# Side-chain changes in a nanobody designed against a DUF11 domain-containing protein

The starting design was a 117-residue nanobody (VHH), modelled with its three binding loops, CDR1 to CDR3, against a largely loop-built surface of a DUF11 domain-containing protein. All structures and binding effects described here were predicted by computation, and none was measured. Residues are numbered sequentially along each chain rather than by an antibody convention.

Target sequence: MAATLEFRLTGGATNSDPNASLGGVMSSTEVSDTPMNNLFDNVSPAEAEAGDVEYRAIDIYNSGDAYATEVAVYMSIETSSPDTQIDLGYDSVGAHASDWNGPSITDEGDTPTDSGGGNISFGHYTSSNKLTLPGITPGEAVRVWLKRIVSAGAGNTSSDQGTLTVEYA

Starting nanobody: QVQLQESGGGLVQAGGSLRLSCKASGIGLTFAQMTWYRQAPGKERELVALIYLDGRTYTVDSVKGRFTISRDNVQNTVYLEMNNLKPEDTAVYYCNAFDIKTQEWYWGQGTQVTVSS

The two are predicted to dock like this:
Amino acid sequence: MAATLEFRLTGGATNSDPNASLGGVMSSTEVSDTPMNNLFDNVSPAEAEAGDVEYRAIDIYNSGDAYATEVAVYMSIETSSPDTQIDLGYDSVGAHASDWNGPSITDEGDTPTDSGGGNISFGHYTSSNKLTLPGITPGEAVRVWLKRIVSAGAGNTSSDQGTLTVEYA
Amino acid sequence: QVQLQESGGGLVQAGGSLRLSCKASGIGLTFAQMTWYRQAPGKERELVALIYLDGRTYTVDSVKGRFTISRDNVQNTVYLEMNNLKPEDTAVYYCNAFDIKTQEWYWGQGTQVTVSS
């Protein structure tokens, strides 16, 4: 008996495109603990000049056979550019069924809404200030939104990555 | 403040039944994931059952079919119905809440359940 938390794309049960990971139903596609650059596309010269905000949704899914406790998520390695930042928020539904169809956005720059009303509340979370999540039973997930903020006048970079880590017992 | 108060524990013979209650104040149950844990002497605290914000429930295999978690949002109370009790169910039972709005965990003080053979 062990809990196993893994990151899943959203955007539909069969979605394998990180750029379409914009809410809705949890996908069967797992995202490894690799740097976040594979969730967000490159920052274009126009986006770097004007500033930019983009969003993605992932699910923290318990594929194990035991309850995951003490669940927390955070940026364990920050983006390398001081001009980019990734903030996290979660849907107030808490843990949800694997077939839950939650709020979605059609454009990556649209502000995501919370299923309980209003907008997702974002913060910047690190190893010293983690986002605490509810416990997750087998076959359930918690929806986490990522907000990438690119400051106006930022340099264009395709390798500006961070690392997202989930801890649990 | 949030407060959780367990009640309903006691001594019961094997095969018997008990109903535990956890009355919450300072938090509405529609904003909380509510959990029953238990801890037997010399053992680690373990999950027994939980109820999600939307009312879906989970019960661990060792008590599945014997224990049922439920809630009453009007009385702001969570219940654990325990049937066909066994001596190995002897433990202190704790109510636990995760407040989805504040990301805070809260614990009750526990209620003793003792099952005699």
């Amino acid at each position: 008996m062990a809990a196993t938390l893994e990151f899943r794309l959203t955007g539909g049960a069969t979605n394998s495109d990180p750029n379409a990971s914009l809410g809705g139903v949890m996908s069967s596609t797992e995202v490894s603990d690799t740097p976040m650059n594979n969730l967000f596309d490159n920052v274009s010269p126009a986006e770097a000049e004007a500033g930019d905000v983009e969003y993605r949704a992932i699910d923290i899914y318990n594929s194990g056979d035991a309850y995951a406790t003490e669940v927390a998520v955070y940026m364990s390695i920050e983006t390398s550019s001081p001009d980019t930042q990734i903030d996290l928020g979660y849907d107030s539904v808490g843990a949800h069924a694997s077939d839950w169809n939650g709020p979605s956005i059609t454009d990556e720059g649209d502000t995501p809404t919370d299923s309980g009303g209003g907008n997702i509340s974002f913060g910047h979370y690190t190893s010293s200030n983690k986002l605490t999540l509810p416990g997750i039973t087998p076959g359930e997930a918690v929806r986490v939104w990522l907000k990438r903020i690119v400051s106006a006048g930022a340099g264009n970079t395709s390798s500006d990555q961070g690392t997202l880590t989930v801890e649990y017992a | 403040q949030v407060q959780l108060q367990e009640s309903g524990g006691g001594l019961v013979q094997a095969g018997g039944s008990l109903r535990l209650s956890c009355k919450a104040s300072g938090i509405g149950l529609t904003f909380a994931q509510m959990t029953w844990y238990r801890q037997a002497p010399g053992k680690e605290r373990e999950l027994v059952a939980l109820i999600y914000l939307d009312g879906r429930t989970y019960t661990v295999d060792s008590v599945k079919g014997r224990f049922t978690i439920s809630r009453d949002n009007v009385q702001n109370t969570v219940y654990l119905e325990m049937n066909n009790l066994k001596p190995e169910d002897t433990a202190v039972y704790y109510c636990n809440a995760f407040d989805i709005k504040t990301q805070e965990w809260y614990w009750g003080q526990g209620t003793q359940v003792t099952v005699s053979s």

In CDR2, L50 packed against target Y67 and T137, with framework L47 also resting on Y67. Binder Y52 lay against target A95, T137 and E140 and hydrogen-bonded to T137, while binder Y58 covered target T137 and P138. Binder R56 met target A95 and H96 and formed a salt bridge with E140.

From CDR1, Q33 hydrogen-bonded to the backbone of target G135. In CDR3, F98 lay along target T132, L133 and P134, I100 and Q103 met target Y90, and W105 rested on target P134.

## 1. D54N and E104R

The first trial combined D54N in CDR2 with E104R in CDR3, and the pair greatly hurt predicted binding. Neither original residue had a steady target contact, and the variant could not be placed with confidence. Together the changes made the binder more positive, which might have disturbed its loops, but their effects could not be separated. Both were discarded.

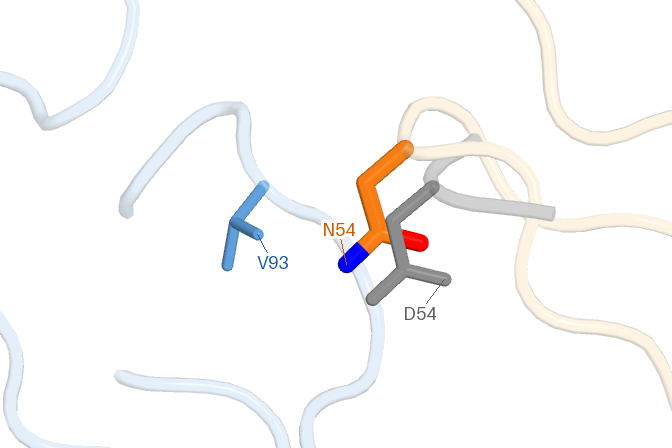
Binder change D54N near target V93, with the old side chain in gray, the new one in orange and the target in blue. Each close-up shows one of several predicted models, with close polar atoms joined by dashes; the text follows the consensus of the predictions, so the two can differ.

## 2. L29S

With L29S in CDR1, the nanobody was predicted to bind more tightly, and this became the best design so far. Neither leucine nor serine held a contact with the target, so the effect was presumably indirect. Binder Y52 moved its backbone hydrogen bond from target T137 to G135, binder F98 reached target Y90, and binder Q103 bonded to target Y125. Binder R56 and I100 lost their packing against target H96 and Y90, respectively. The smaller, polar residue may have let the loops settle differently.

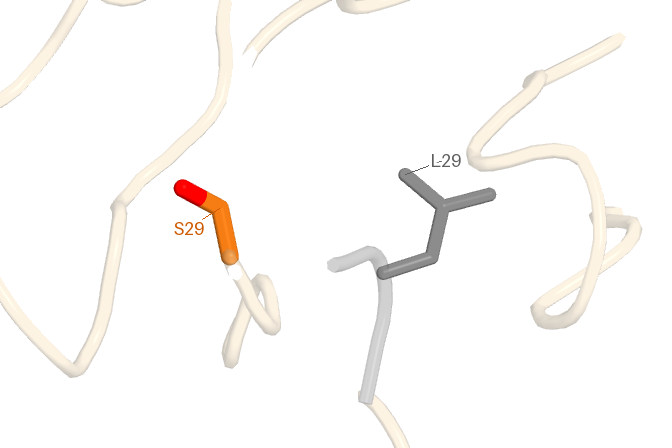
L29S, with the old binder laid onto the new pose and no target residue close enough to be drawn.

## 3. A32S

Predicted affinity was severely compromised by A32S in CDR1, which was not kept. Alanine and serine both only grazed target S92 and P134, so the contacts did not explain the loss. A hydroxyl may be costly in a confined space where it finds no hydrogen-bonding partner.

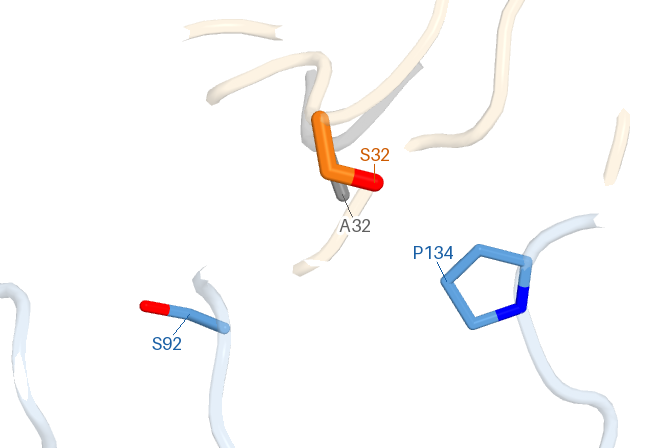
A32S beside target S92 and P134.

## 4. L50A

L50A in CDR2 appeared very harmful to modelled binding and was discarded. Leucine had spanned target Y67 and T137, whereas alanine touched only Y67. Binder Y52 gained a hydrogen bond to the target's T137 backbone and binder Y58 reached target Y67, but these apparently could not replace the lost hydrophobic bulk.

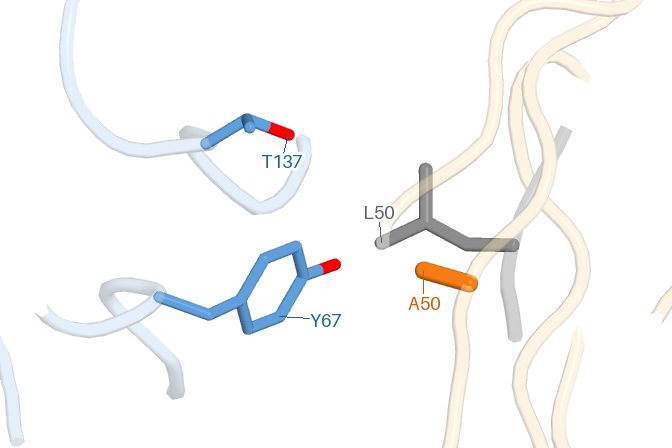
L50A with target Y67 and T137.

## 5. L50F and R56K

Carrying both L50F and R56K, the binder was expected to hold the target far more loosely, and neither change was retained. No reliable pose emerged. Phenylalanine may have crowded the space beside target Y67 and T137. Lysine kept the charge, but may not have reproduced arginine's hydrogen bond to the target's A95 backbone and salt bridge with E140. Either change could have been responsible.

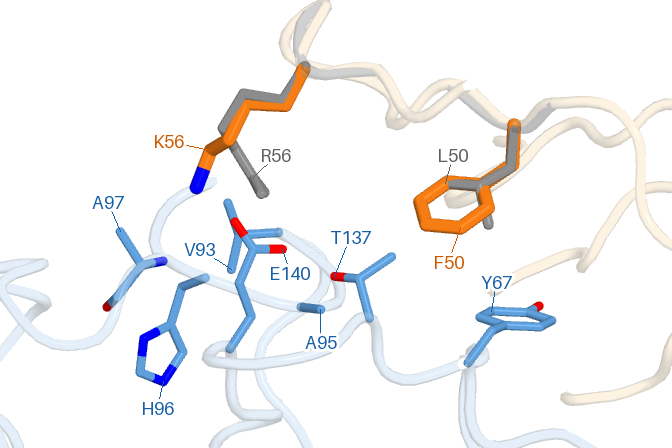
L50F and R56K, laid onto the earlier design's pose, near target Y67, A95, T137 and E140.

## 6. Q33F and L50W

The pairing of Q33F with L50W sharply lowered predicted affinity and was rejected. Binder Q33 had been hydrogen-bonding to target Y67 and the G135 backbone, which a phenylalanine side chain cannot do. Tryptophan added considerable bulk where leucine had fitted against the same Y67. The variant's placement was too uncertain to show which mattered more.

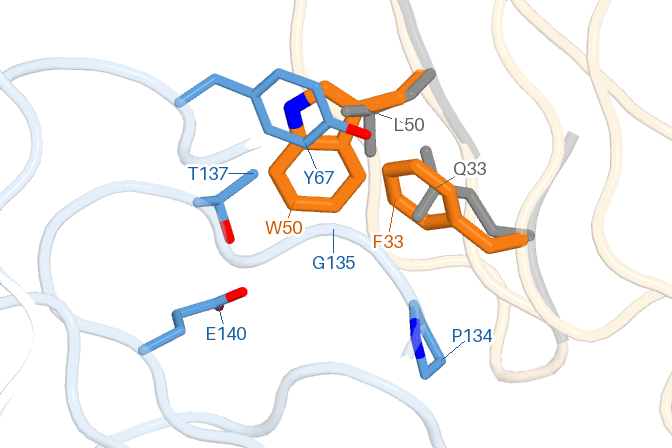
Q33F and L50W, laid onto the earlier design's pose, near target Y67, G135 and T137.

## 7. I100V

I100V in CDR3 seemed neutral for predicted binding, so isoleucine stayed. Both residues packed against target S92. Valine is similarly branched and hydrophobic but one carbon shorter, which suggested that the extra carbon contributed little.

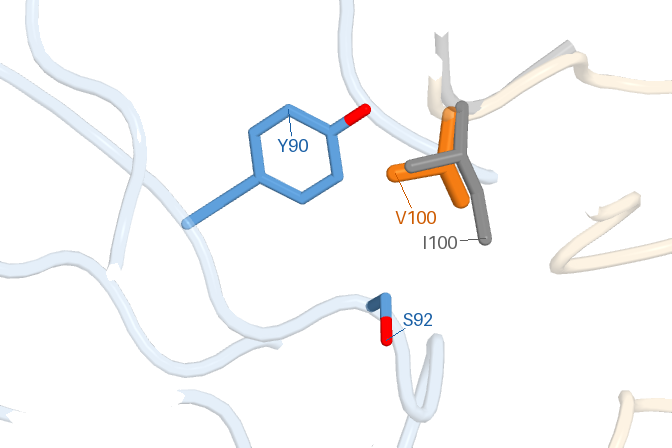
I100V beside target Y90 and S92.

## 8. F98V

With F98V in CDR3, the nanobody was predicted to bind much more weakly, and the change was dropped. Phenylalanine had covered target Y90, T132, L133 and P134, while the valine variant had no dependable pose. A short aliphatic side chain probably could not cover the surface occupied by the flat ring.

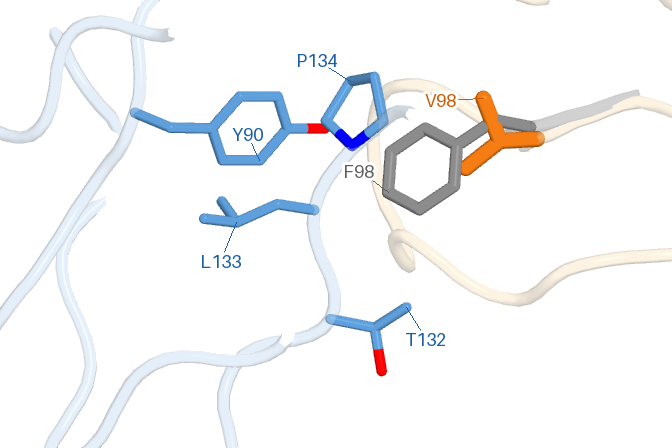
F98V, laid onto the earlier design's pose, with target Y90, T132, L133 and P134.

## 9. L50D

Computed affinity fell steeply with L50D, which was also set aside. Leucine's packing against target Y67 and T137 gave way to an uncertain placement of the binder. Aspartate is shorter and charged, and burying it against an uncharged patch would probably cost hydration without offering a salt bridge in return.

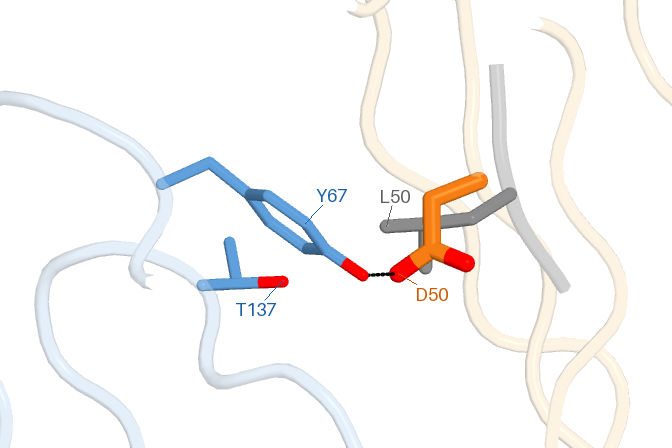
L50D near target Y67 and T137.

## 10. F98W

F98W appeared to damage predicted binding badly, and phenylalanine was retained. Tryptophan packed against the same target residues, Y90, T132, L133 and P134, so no lost contact accounted for the result. Considered alongside valine, it suggested a site sensitive to size and shape, where hydrophobicity alone was insufficient.

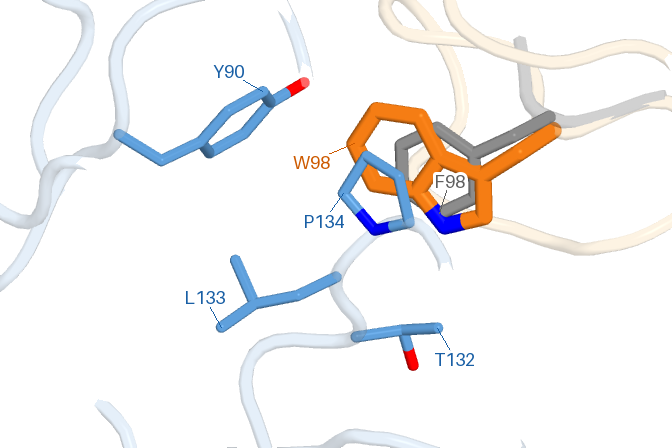
F98W against target Y90, T132, L133 and P134.

## 11. L50M

The L50M variant was modelled as a far looser binder and was not carried forward. Methionine kept the contact with target Y67 but missed T137. Binder Y52 also left target T137 and traded its hydrogen bond to G135 for one to E140. Binder Q103 lost its bond to target Y125, although binder Q33 gained packing on target G135. Since methionine is close to leucine in size, leucine's branched shape probably mattered.

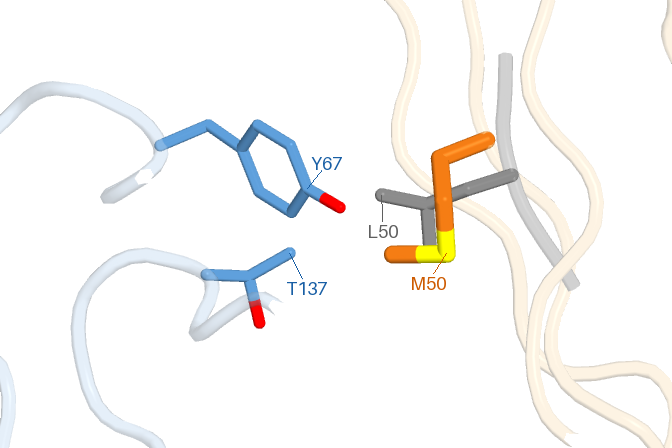
L50M with target Y67 and T137.

## 12. Q103P

Predicted affinity improved with Q103P in CDR3, giving a new best design so far. Proline still packed against target Y90 but gave up glutamine's hydrogen bond to target Y125, which thus appeared dispensable. The contacts did not explain the gain, though proline might have steadied the loop.

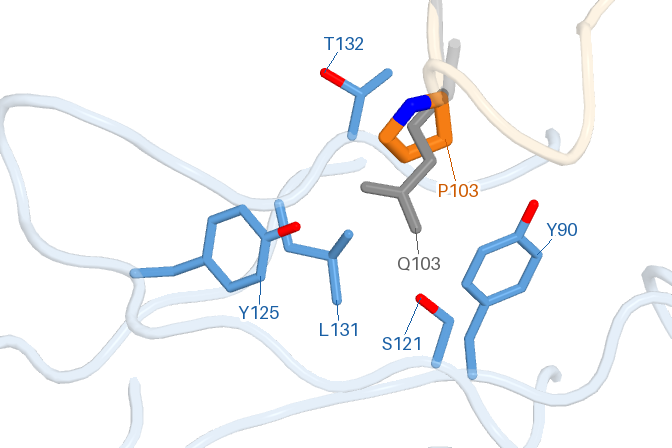
Q103P near target Y90, Y125, L131 and T132.

## 13. D54N and P103H

D54N and P103H together helped predicted binding, and both were adopted into the best design so far. Aspartate had only brushed target V93, whereas neutral asparagine packed against it, and neighbouring binder L53 now reached target S92. Histidine kept the packing against target Y90, added a hydrogen bond to it and extended to target L131, as suits a ring that is both flat and polar.

Neither change could be credited alone. The tolerance of N54 here cast suspicion on E104R in the first trial, although the backgrounds differed.

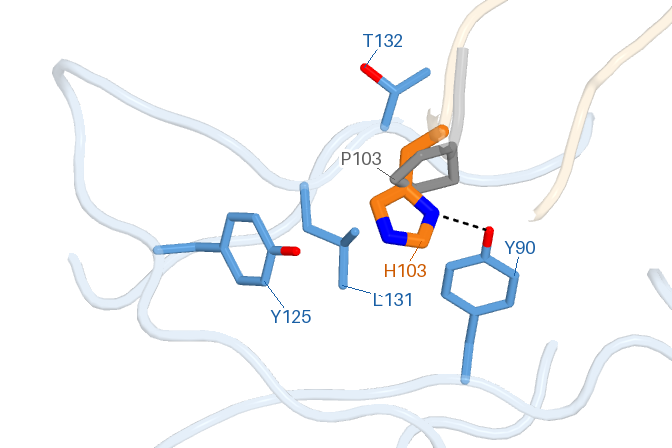
P103H near target Y90, Y125, L131 and T132.

## 14. T30R

With T30R in CDR1, the nanobody was expected to bind about as well as the best design so far, which therefore kept threonine. Arginine formed a hydrogen bond to the backbone of target G116, where threonine had made no steady contact. The cost of ordering a long side chain at the interface's edge may have cancelled the benefit.

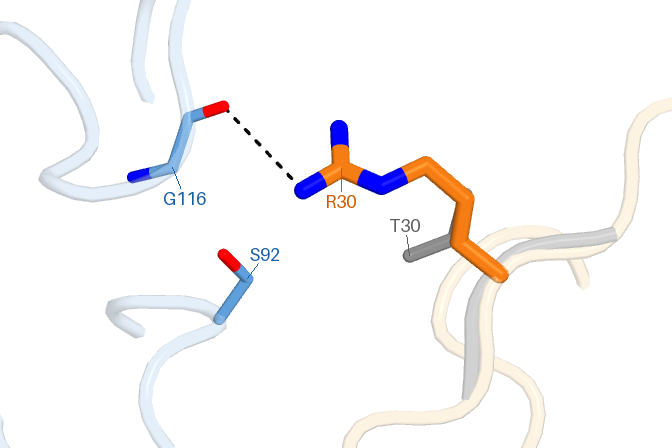
T30R near target S92 and G116.

## 15. A32S and H103P

Combining A32S with H103P heavily compromised computed affinity, and both changes were rejected. Serine, like alanine, made only glancing contacts around target S92, V93 and P134, now brushing Y90 too. Proline lost histidine's hydrogen bond and packing with target Y90 and scarcely reached L131 and T132. Binder L53 also left target S92. Both changes may have contributed.

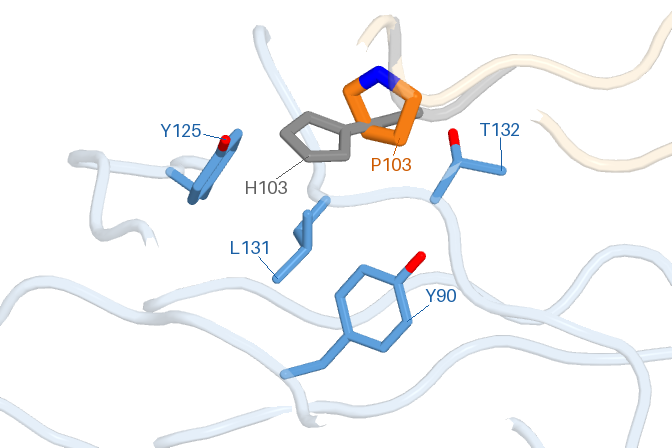
H103P near target Y90, Y125, L131 and T132.

## 16. A32S

Applied alone to the best design so far, A32S hurt predicted binding and was again discarded. Its light contacts with target S92, V93 and P134 matched those of alanine, but binder L53 lost its packing against S92. Serine had now been unfavorable in two backgrounds. The larger loss in the preceding trial suggested that replacing H103 with proline carried a cost of its own.

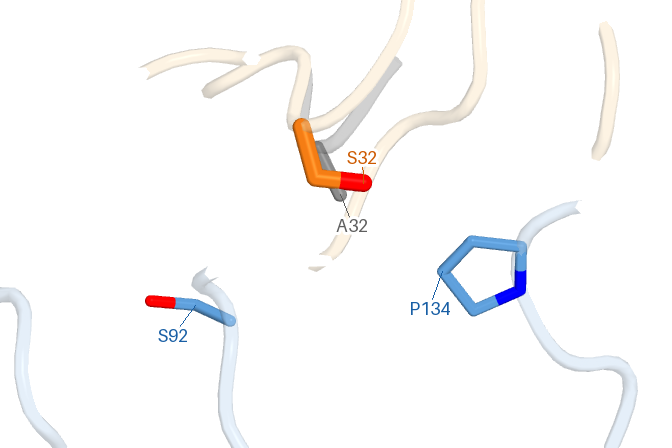
A32S beside target S92 and P134.

## 17. Y52S and Y58L

A binder bearing Y52S and Y58L in CDR2 was predicted to bind far less tightly, so both tyrosines remained. Binder Y52 had packed against target G94, A95 and T137 and bonded to the G135 backbone, while serine held no steady contact. Leucine at binder position 58 kept target T137 but exchanged P138 for Y67. Binder L53 and N54 also lost their packing. Removing both rings probably loosened the whole loop, though their individual shares were unknown.

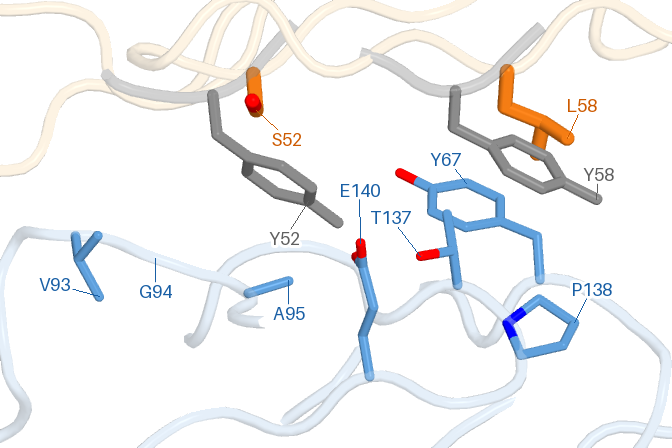
Y52S and Y58L with target Y67, G94, A95, T137 and P138.

## 18. A32W

Modelled affinity dropped greatly with A32W, which was not kept. Where alanine had made only light contact, tryptophan packed against target V93, G94, A95 and P134 and hydrogen-bonded to the S92 and V93 backbone. However, binder Y52 lost target G94 and its bond to G135, bonding to E140 instead, and binder L53 left target S92. The large ring seemed to gain its contacts by displacing CDR2.

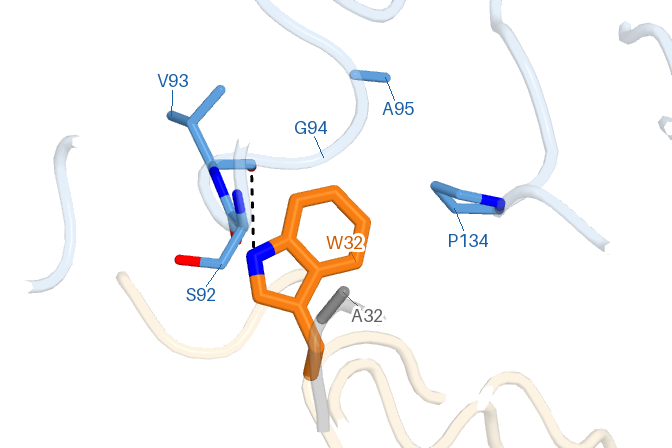
A32W among target S92, V93, G94, A95 and P134.

## The resulting design and what the target favors

The best design overall came from trial 13 and differed from the start by L29S, D54N and Q103H. It was predicted to bind far better than the starting nanobody, with a confidently modelled interface.

Final nanobody: QVQLQESGGGLVQAGGSLRLSCKASGIGSTFAQMTWYRQAPGKERELVALIYLNGRTYTVDSVKGRFTISRDNVQNTVYLEMNNLKPEDTAVYYCNAFDIKTHEWYWGQGTQVTVSS

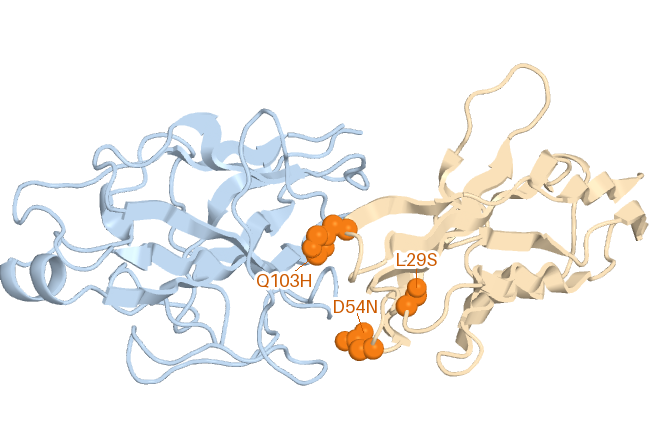
The final complex, with the target in pale blue, the binder in pale orange and the side chains that differ from the start as orange spheres.

The predictions favored closely fitting hydrophobic side chains at two binder positions: leucine at 50, spanning target Y67 and T137, and phenylalanine at 98, covering target Y90 and T132 to P134. Every replacement tried at either fared much worse. They also favored retaining binder Y52 and Y58 over target G94, A95, T137 and P138, Q33 for hydrogen bonds to target Y67 and G135, and R56 opposite target E140, although these four were changed only in paired trials.

Around that core, the models preferred serine to leucine at binder position 29, and neutral N54 beside target V93 together with H103 against target Y90 and L131. Position 100 accepted isoleucine or valine, and position 30 threonine or arginine. The changes to avoid were added polarity or bulk at binder A32, charge or altered shape at L50, a smaller or larger side chain at F98, and possibly arginine at 104. In these predictions, extra contacts were of little use when they disturbed the packing already in place.